Designing an antibody Fv against NikR

The target is the CopG family transcriptional regulator NikR from Haloredivivus sp.

Target sequence: MSGLHQDLNDRDELRGEMNAVIVVRHPHKHEHGISEISHRFDDVVTTQLHSKLNSEKCLEVFHTNGSAEKIIEFYNQLEGSKHTESVNILPQNTP

Starting heavy (HC) and light (LC) variable domains, each numbered sequentially: VH: EVQLVESGGGLVQPGGSLRLSCAASGFNISSNGMHWVRQAPGKGLEWVASIILSFGKTSYADSVKGRFTISADTSKNTAYLQMNSLRAEDTAVYYCARELELRGVIIWALAYWGQGTLVTVSS VL: DIQMTQSPSSLSASVGDRVTITCRASQSEDGLPAWYQQKPGKAPKLLIYSKGRRHSGVPSRFSGSRSGTDFTLTISSLQPEDFATYYCQQGQFKSYGTTFGQGTKVEIK

Folding the sequences together gives this model.
């Protein structure tokens, strides 16, 4: 597996660290479900902004920093959840 | 353009071994999840194994765990499926597939498929 | 371990019909659903992924939706080229594994 080590030693491959913004739209009544997911990823969530879009819908904006694997897992759990209507991820500059 | 070409299928006796290859072009396999999916004659799709090199992760279906090993050689841009202790129920067309990359974040949506290689396990 | 229960196993329909295929995942919160079309002798083709996102080049008559624990694929007006077998799929996040449903064959009436 010598080729594996050589191919994975550069920042261009983004194996370690990531910064990203994750934007979630969800029904207000599902806020607890979003919180349960986000608490599993406390180690990568640096900021969370709650916004009310209208009487029935909310927007969450998560600023994340840390393990790329964990941030992608967080995104995928949000995307796969019955509690979310839409989830978008915006990768930012690497550290 | 993304292309996946499987090879290494053939006739093998029960208890035997075979190694499948999936040569990738148009992308770097170190950046995406690669999967093997099989289909027995006249049957549905069955996921077999996956490898995500960027996360150092491999995963296997229960039906093949302990017998099959997925691996990759990044210098050849090729994924492999080592199949040991083969059984008649392993007879299938084996596809390799690559996950859809939508800004690097969608895993499991298999957008790119090879044409498959046939493995027949028979006496 | 996610189990995918797909229904119906087969159906007969005419060109122009609305067709709906349902898939239920045993653990709906843990997966990203996808839908595939397969014709005999060909590799599967990705149609719909995630929460109903349409893959590039897939006609707008194909749509996906979620209702509780059920995922549905809808073909709003069946065309001659849509006679095929359809599979649902859902991934397991922690294991990076995935599971397919058993398939639905759509046949000409």
């Amino acid at each position: 597996m010598s080729g594996l080590h050589q191919d994975l030693n550069d920042r261009d491959e983004l194996r370690g660290e990531m910064n990203a913004v994750i934007v979630v739209r969800h029904p207000h009544k599902h806020e607890h479900g979003i919180s349960e997911i986000s608490h599993r990823f406390d180690d990568v969530v640096t900021t969370q902004l709650h916004s009310k879009l209208n009487s029935e819908k909310c927007l969450e904006v998560f600023h994340t920093n840390g393990s790329a694997e964990k941030i992608i897992e967080f995104y995928n759990q949000l995307e796969g959840s019955k509690h979310t209507e839409s989830v978008n991820i915006l990768p930012q500059n690497t550290p | 353009e993304v292309q996946l070409v499987e090879s290494g299928g053939g006739l093998v006796q029960p208890g035997g071994s075979l190694r499948l290859s999936c040569a990738a072009s148009g992308f770097n396999i170190s950046s995406n999840g690669m999967h093997w999916v099989r289909q027995a004659p006249g049957k549905g799709l069955e996921w077999v194994a996956s490898i995500i090199l960027s996360f150092g992760k491999t995963s296997y279906a229960d039906s093949v765990k302990g017998r099959f090993t997925i691996s990759a050689d990044t210098s050849k841009n090729t994924a492999y499926l080592q199949m040991n202790s083969l059984r008649a129920e392993d007879t299938a067309v084996y596809y390799c597939a690559r996950e859809l990359e939508l800004r690097g974040v969608i895993i499991w949506a298999l957008a790119y498929w090879g044409q498959g290689t046939l493995v027949t396990v028979s006496s | 371990d996610i189990q995918m229960t797909q229904s119906p196993s087969s159906l007969s329909a005419s060109v122009g019909d609305r067709v709906t295929i349902t898939c239920r995942a045993s653990q709906s919160e843990d997966g990203l659903p996808a839908w595939y079309q397969q014709k005999p002798g060909k590799a599967p083709k990705l149609l719909i992924y995630s929460k109903g996102r349409r893959h590039s080049g897939v006609p707008s008559r194909f749509s996906g939706s979620r209702s509780g624990t059920d995922f549905t694929l809808t073909i709003s007006s069946l065309q001659p080229e849509d006679f095929a077998t359809y599979y649902c799929q859902q991934g397991q996040f922690k294991s990076y594994g995935t599971t397919f449903g058993q398939g639905t064959k759509v046949e000409i009436k």

All structures and effects on binding here are computed predictions, not measurements.

1. HC Ser30 in CDR-H1 has no steady target contact, while HC Phe55 in CDR-H2 packs against the target's helical Glu69 and Ile72. What do HC p.Ser30Phe and p.Phe55Ile do together? Prediction: The modelled interface deteriorates, and no reliable pose emerges. Losing the ring at 55 may matter, but neither swap is isolated.

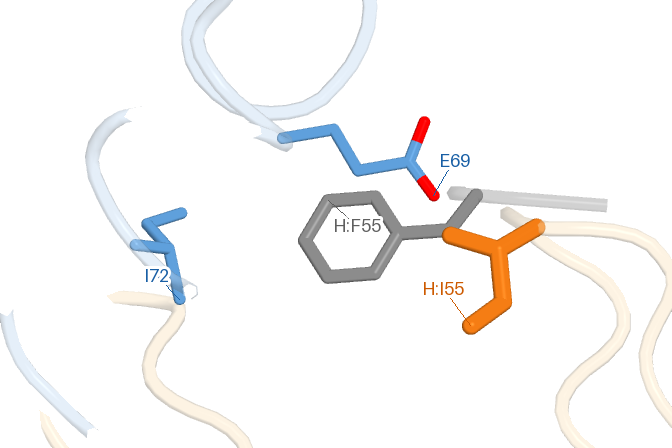
HC p.Phe55Ile near target Glu69 and Ile72, with the old side chain gray, the new one orange and target residues blue. Throughout, dashed lines are the polar contacts of just the one model drawn; the text counts only contacts that most of the models share.

2. Neither HC Ser30 nor HC Leu102 in CDR-H3 steadily touches the target. How do HC p.Ser30Tyr and p.Leu102Tyr fare? Prediction: The modelled interface improves, and both swaps are kept. HC Tyr30 reaches the target's loop residue Asp12, and LC Leu32 gains target Gly80, while HC Tyr102 makes no steady contact. The longer reach at 30 may help, though the pair shares the credit.

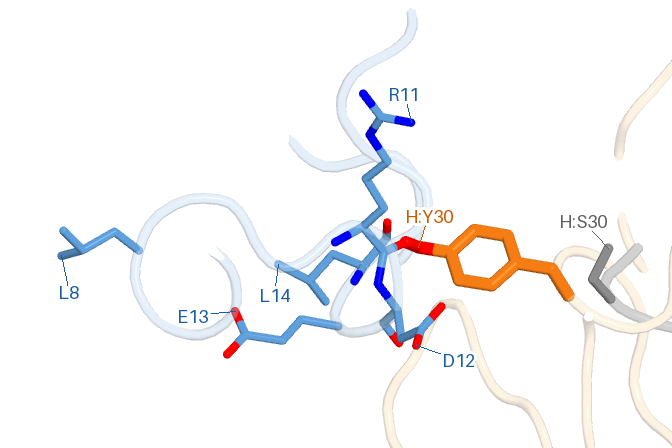
HC p.Ser30Tyr beside target Asp12, Glu13 and Leu14.

3. HC Phe55 covers target Glu69 and Ile72. LC Arg53 in CDR-L2 forms a salt bridge with target Glu79 and hydrogen-bonds to Val87's backbone, and LC Phe93 in CDR-L3 rests on target Glu73 and Asn76. What follows from HC p.Phe55Tyr with LC p.Arg53Pro and p.Phe93Val? Prediction: The modelled interface deteriorates. In a shifted pose, HC Tyr55 retains both partners and LC Val93 meets target Asn76 and Gln77, but LC Pro53 holds nothing. The lost arginine bonds are one plausible cost.

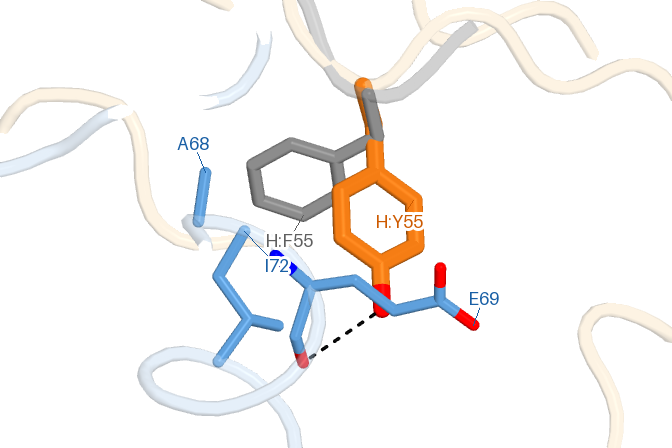
HC p.Phe55Tyr near target Glu69 and Ile72, with the old binder overlaid on the new pose.

4. HC Ser54 grazes target Glu13 to Arg15, HC Phe55 covers target Glu69 and Ile72, and LC Glu29 in CDR-L1 brushes target Gly80 and Lys82. What about HC p.Ser54Tyr and p.Phe55Trp with LC p.Glu29Gln? Prediction: The modelled interface holds about level, so the best design so far stands. HC Trp55 preserves the packing, suggesting that a larger aromatic fits. HC Tyr54 only skims target Ile72, and LC Gln29 has no steady partner.

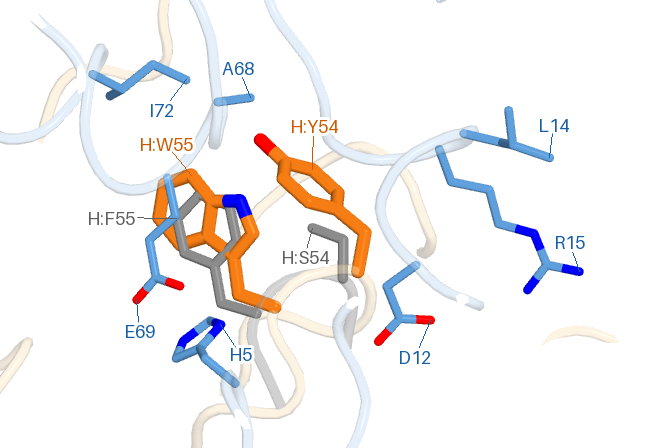
HC p.Phe55Trp and p.Ser54Tyr near target Arg15, Glu69 and Ile72.

5. What does HC p.Phe55Tyr do alone, adding a hydroxyl to the ring lying on target Glu69 and Ile72? Prediction: The modelled interface deteriorates. The pose moves, and the ring trades target Ile72 for Arg15 while keeping Glu69. The hydroxyl may suit this partly hydrophobic patch poorly.

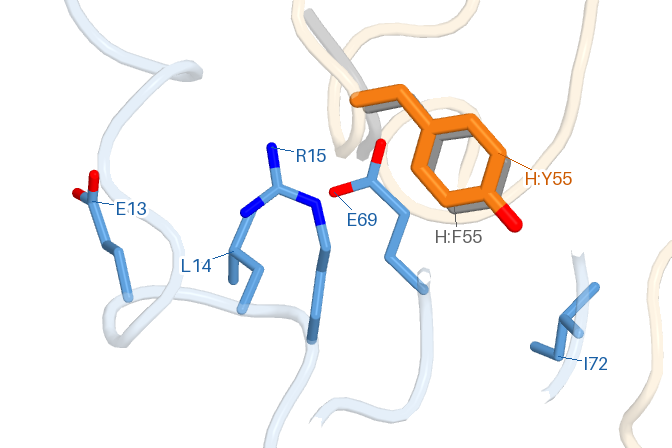
HC p.Phe55Tyr among target Arg15, Glu69 and Ile72.

6. LC Asp30 lightly touches target Gln77 and Gly80, and LC Phe93 packs against target Glu73 and Asn76. How do LC p.Asp30His and p.Phe93Asn fare? Prediction: This mutant's modelled interface deteriorates. LC His30 settles against target Gln77, but LC Asn93 has no steady contact. A small amide probably cannot cover the helix as the ring does, although either swap could contribute.

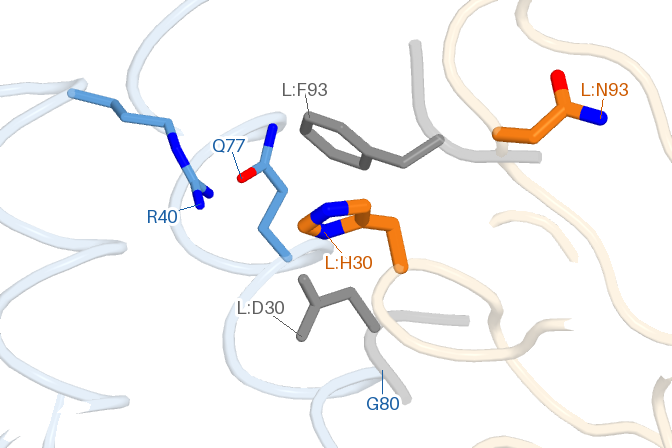
LC p.Phe93Asn and p.Asp30His near target Gln77 and Gly80, with the old binder overlaid on the new pose.

7. LC Gly91 in CDR-L3 has no steady target contact. What is the effect of LC p.Gly91Phe? Prediction: The modelled interface improves, and the swap is carried forward. The new ring makes no steady target contact either, but the pose shifts: LC Tyr96 hydrogen-bonds to target Glu73, and LC Phe93 exchanges target Glu73 for Gly80. The benefit seems indirect, perhaps from bracing the loop.

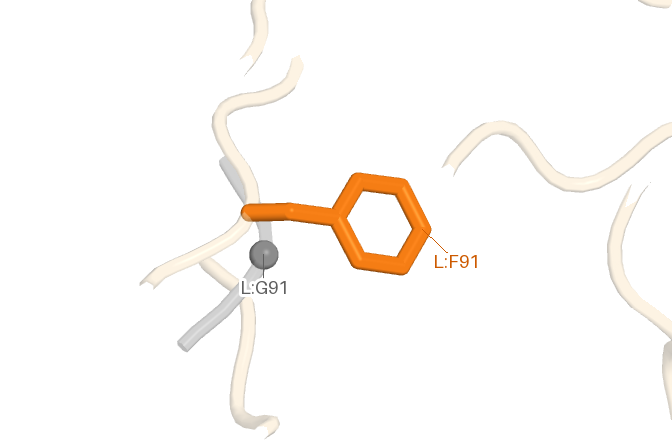
LC p.Gly91Phe, with no target residue close enough to draw.

8. LC Lys51 in CDR-L2 hydrogen-bonds to the backbone of target Glu79, Ser81 and Thr84 and to Thr84's side chain, and packs against Glu79, Thr84 and Glu85. What happens with LC p.Lys51Ala? Prediction: The modelled interface deteriorates sharply, leaving no dependable pose. Lysine's charged tip probably anchors the carbonyls at the end of the target's helix, which alanine can neither reach nor bond.

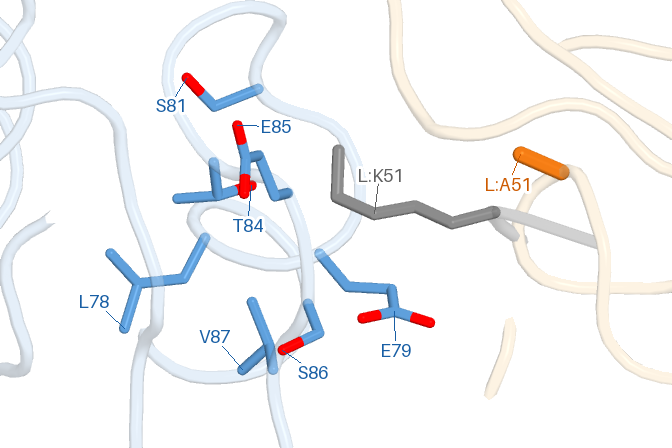
LC p.Lys51Ala near target Glu79, Ser81 and Thr84, with the mutant overlaid on the earlier pose.

9. LC Arg53 links target Glu79 to the backbone of strand residue Val87. How does LC p.Arg53Leu compare? Prediction: The modelled interface deteriorates. Leucine merely grazes target Glu79, and a salt bridge from LC Glu29 to target Lys82 also disappears. This position apparently needs charge and hydrogen-bond donors that leucine lacks.

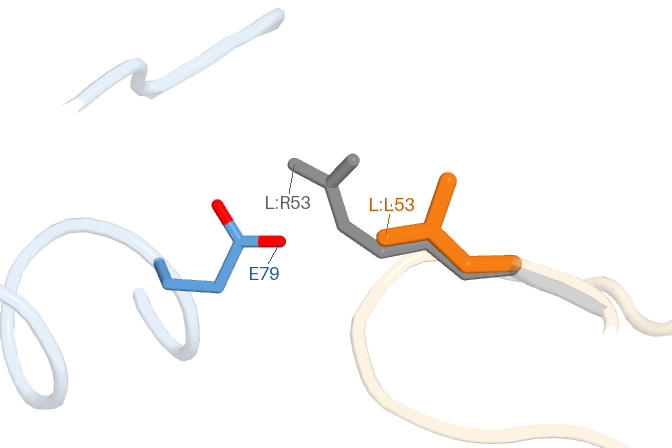
LC p.Arg53Leu beside target Glu79, with the old binder overlaid on the new pose.

10. HC Ile106 in CDR-H3 hydrogen-bonds through its backbone to target Asn76, and LC Gly31 skims target Gly80. What comes of HC p.Ile106Pro with LC p.Gly31Val? Prediction: Together they make the modelled interface deteriorate. HC Pro106 packs against target Ile72 without the former bond, possibly because proline has no backbone NH. LC Val31 still skims target Gly80, but LC Leu32 loses it, so either swap could be responsible.

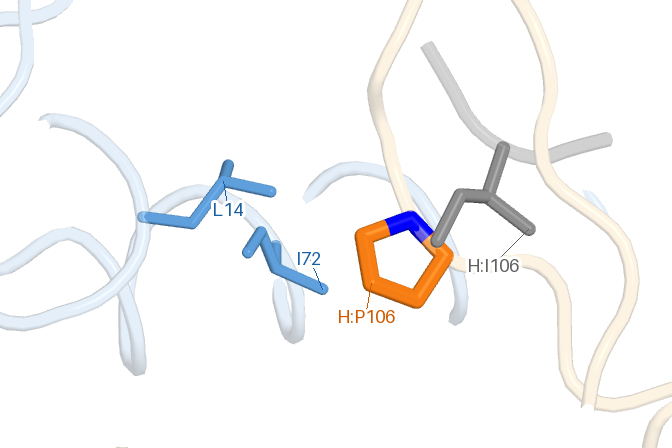
HC p.Ile106Pro near target Leu14 and Ile72.

11. LC Tyr96 hydrogen-bonds to target Glu73. What does LC p.Tyr96Arg do? Prediction: The modelled interface is essentially unchanged, and tyrosine stays. Arginine forms a salt bridge with target Glu73, but the pose shifts and LC Glu29 loses its bridge to target Lys82. Gain and loss may cancel.

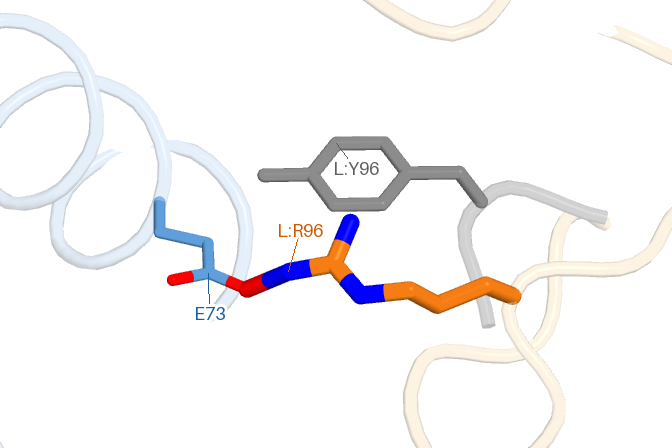
LC p.Tyr96Arg beside target Glu73, with the old binder overlaid on the new pose.

12. HC Phe55 now rests on target Glu69, and LC Phe93 spans target Asn76, Gln77 and Gly80. How do HC p.Phe55Thr and LC p.Phe93Ser fare? Prediction: The modelled interface deteriorates. HC Thr55 keeps target Glu69, LC Ser93 keeps only target Gln77, and LC Tyr96 loses its hydrogen bond. Despite new packing elsewhere, small polar side chains seem poor substitutes for this pair of rings.

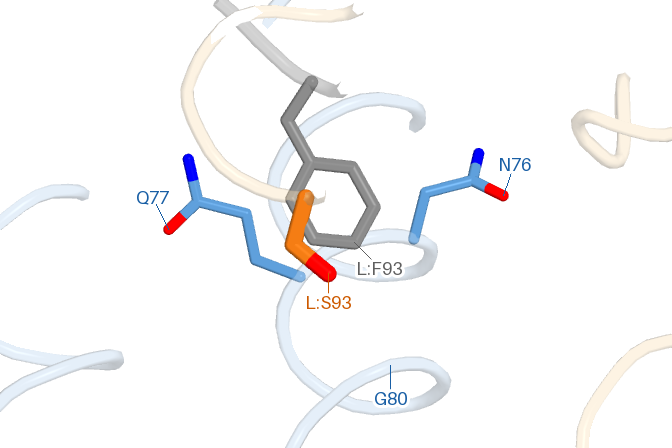
LC p.Phe93Ser near target Asn76, Gln77 and Gly80, with the old binder overlaid on the new pose.

13. HC Ile107 brushes target Tyr75 and Asn76, while LC Arg53 bonds to target Glu79 and Val87. What results from HC p.Ile107Tyr with LC p.Arg53His? Prediction: The modelled interface deteriorates severely, with no trustworthy pose. Histidine, shorter and mostly neutral, probably cannot replace arginine's bonds, and the bulkier tyrosine may add crowding.

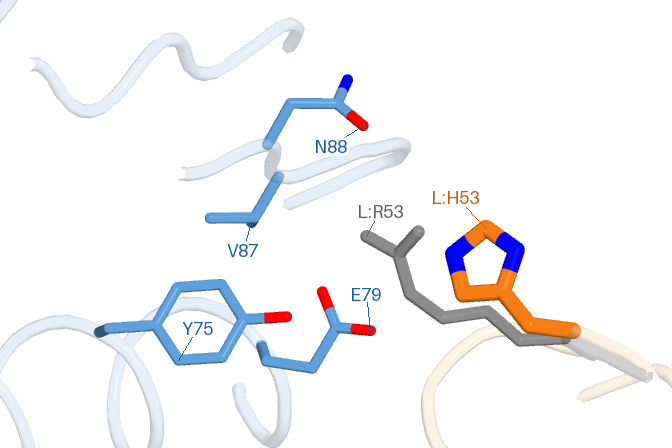
LC p.Arg53His near target Glu79 and Val87, with the mutant overlaid on the earlier pose.

14. HC Trp108 in CDR-H3 lies against target Asn76. What does HC p.Trp108Tyr change? Prediction: The modelled interface improves, making this the best design so far. Tyrosine keeps that packing, while LC Glu29 loses target Lys82 and LC Leu32 loses target Gly80. The smaller ring may fit better, but the contacts do not explain the gain.

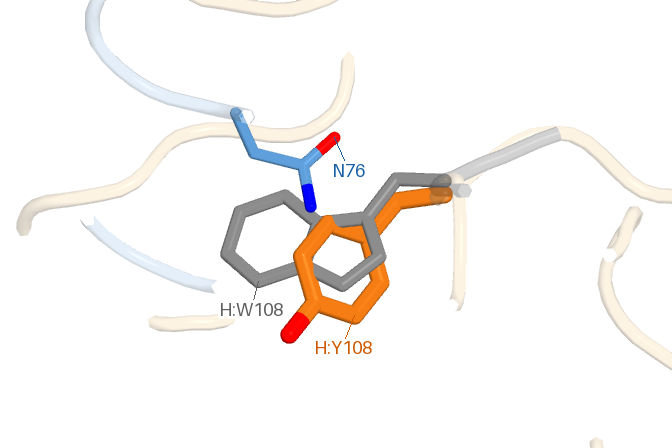
HC p.Trp108Tyr beside target Asn76.

15. HC Ser31 hydrogen-bonds through its backbone to target Arg15, HC Ser54 packs against that same arginine, and LC Thr98 has no steady contact. What do HC p.Ser31Asn and p.Ser54Ala with LC p.Thr98Tyr do? Prediction: The modelled interface improves, and all three are kept. HC Asn31 retains the bond, adds others to the backbone of target Glu13 and Arg15, and packs against Leu14 and Arg15. HC Ala54 stays on target Arg15, and LC Tyr98 finds no steady partner. The amide's grip on the loop is a plausible cause, though it is not tested alone.

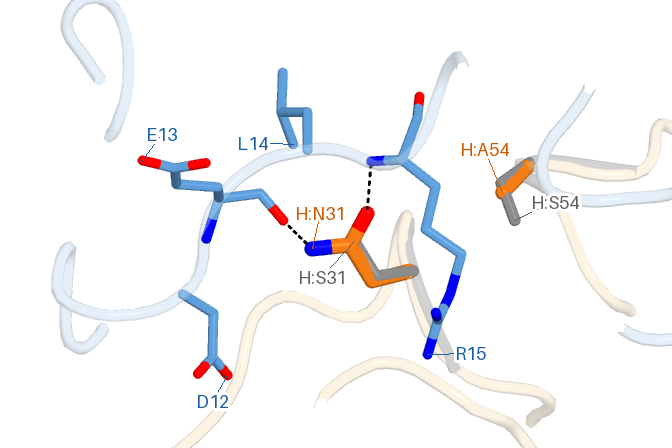
HC p.Ser31Asn and p.Ser54Ala near target Glu13, Leu14 and Arg15, with the old binder overlaid on the new pose.

This last mutant is the best overall, with a confidently modelled interface predicted to be far better than the starting one. It carries HC p.Ser30Tyr, p.Ser31Asn, p.Ser54Ala, p.Leu102Tyr and p.Trp108Tyr, plus LC p.Gly91Phe and p.Thr98Tyr.

Final sequence: VH: EVQLVESGGGLVQPGGSLRLSCAASGFNIYNNGMHWVRQAPGKGLEWVASIILAFGKTSYADSVKGRFTISADTSKNTAYLQMNSLRAEDTAVYYCARELEYRGVIIYALAYWGQGTLVTVSS VL: DIQMTQSPSSLSASVGDRVTITCRASQSEDGLPAWYQQKPGKAPKLLIYSKGRRHSGVPSRFSGSRSGTDFTLTISSLQPEDFATYYCQQFQFKSYGYTFGQGTKVEIK

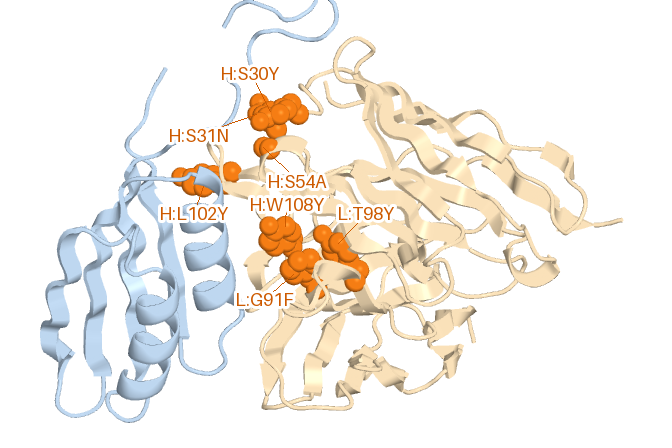
The final complex, with the target pale blue, the binder pale orange and side chains that differ from the start as orange spheres.

The predictions favor long, positively charged side chains at LC 51 and 53, where lysine and arginine engage target Glu79 and nearby backbone. Along the target's helix, they favor phenylalanine at HC 55 over Glu69 and Ile72, with tryptophan apparently tolerated, and tyrosine at HC 108 against Asn76. Phenylalanine at LC 93 and the backbone bond from HC Ile106 also seem worth keeping, though both are tested only in combination.

On the target's Asp12 to Arg15 loop, the favored combinations include an aromatic at HC 30 and a hydrogen-bonding amide at HC 31. Phenylalanine at LC 91 appears to help from outside the contact surface. The predictions argue against short or uncharged replacements at LC 51 and 53, tyrosine at HC 55 and, less certainly, small side chains at HC 55 and LC 93 or proline at HC 106.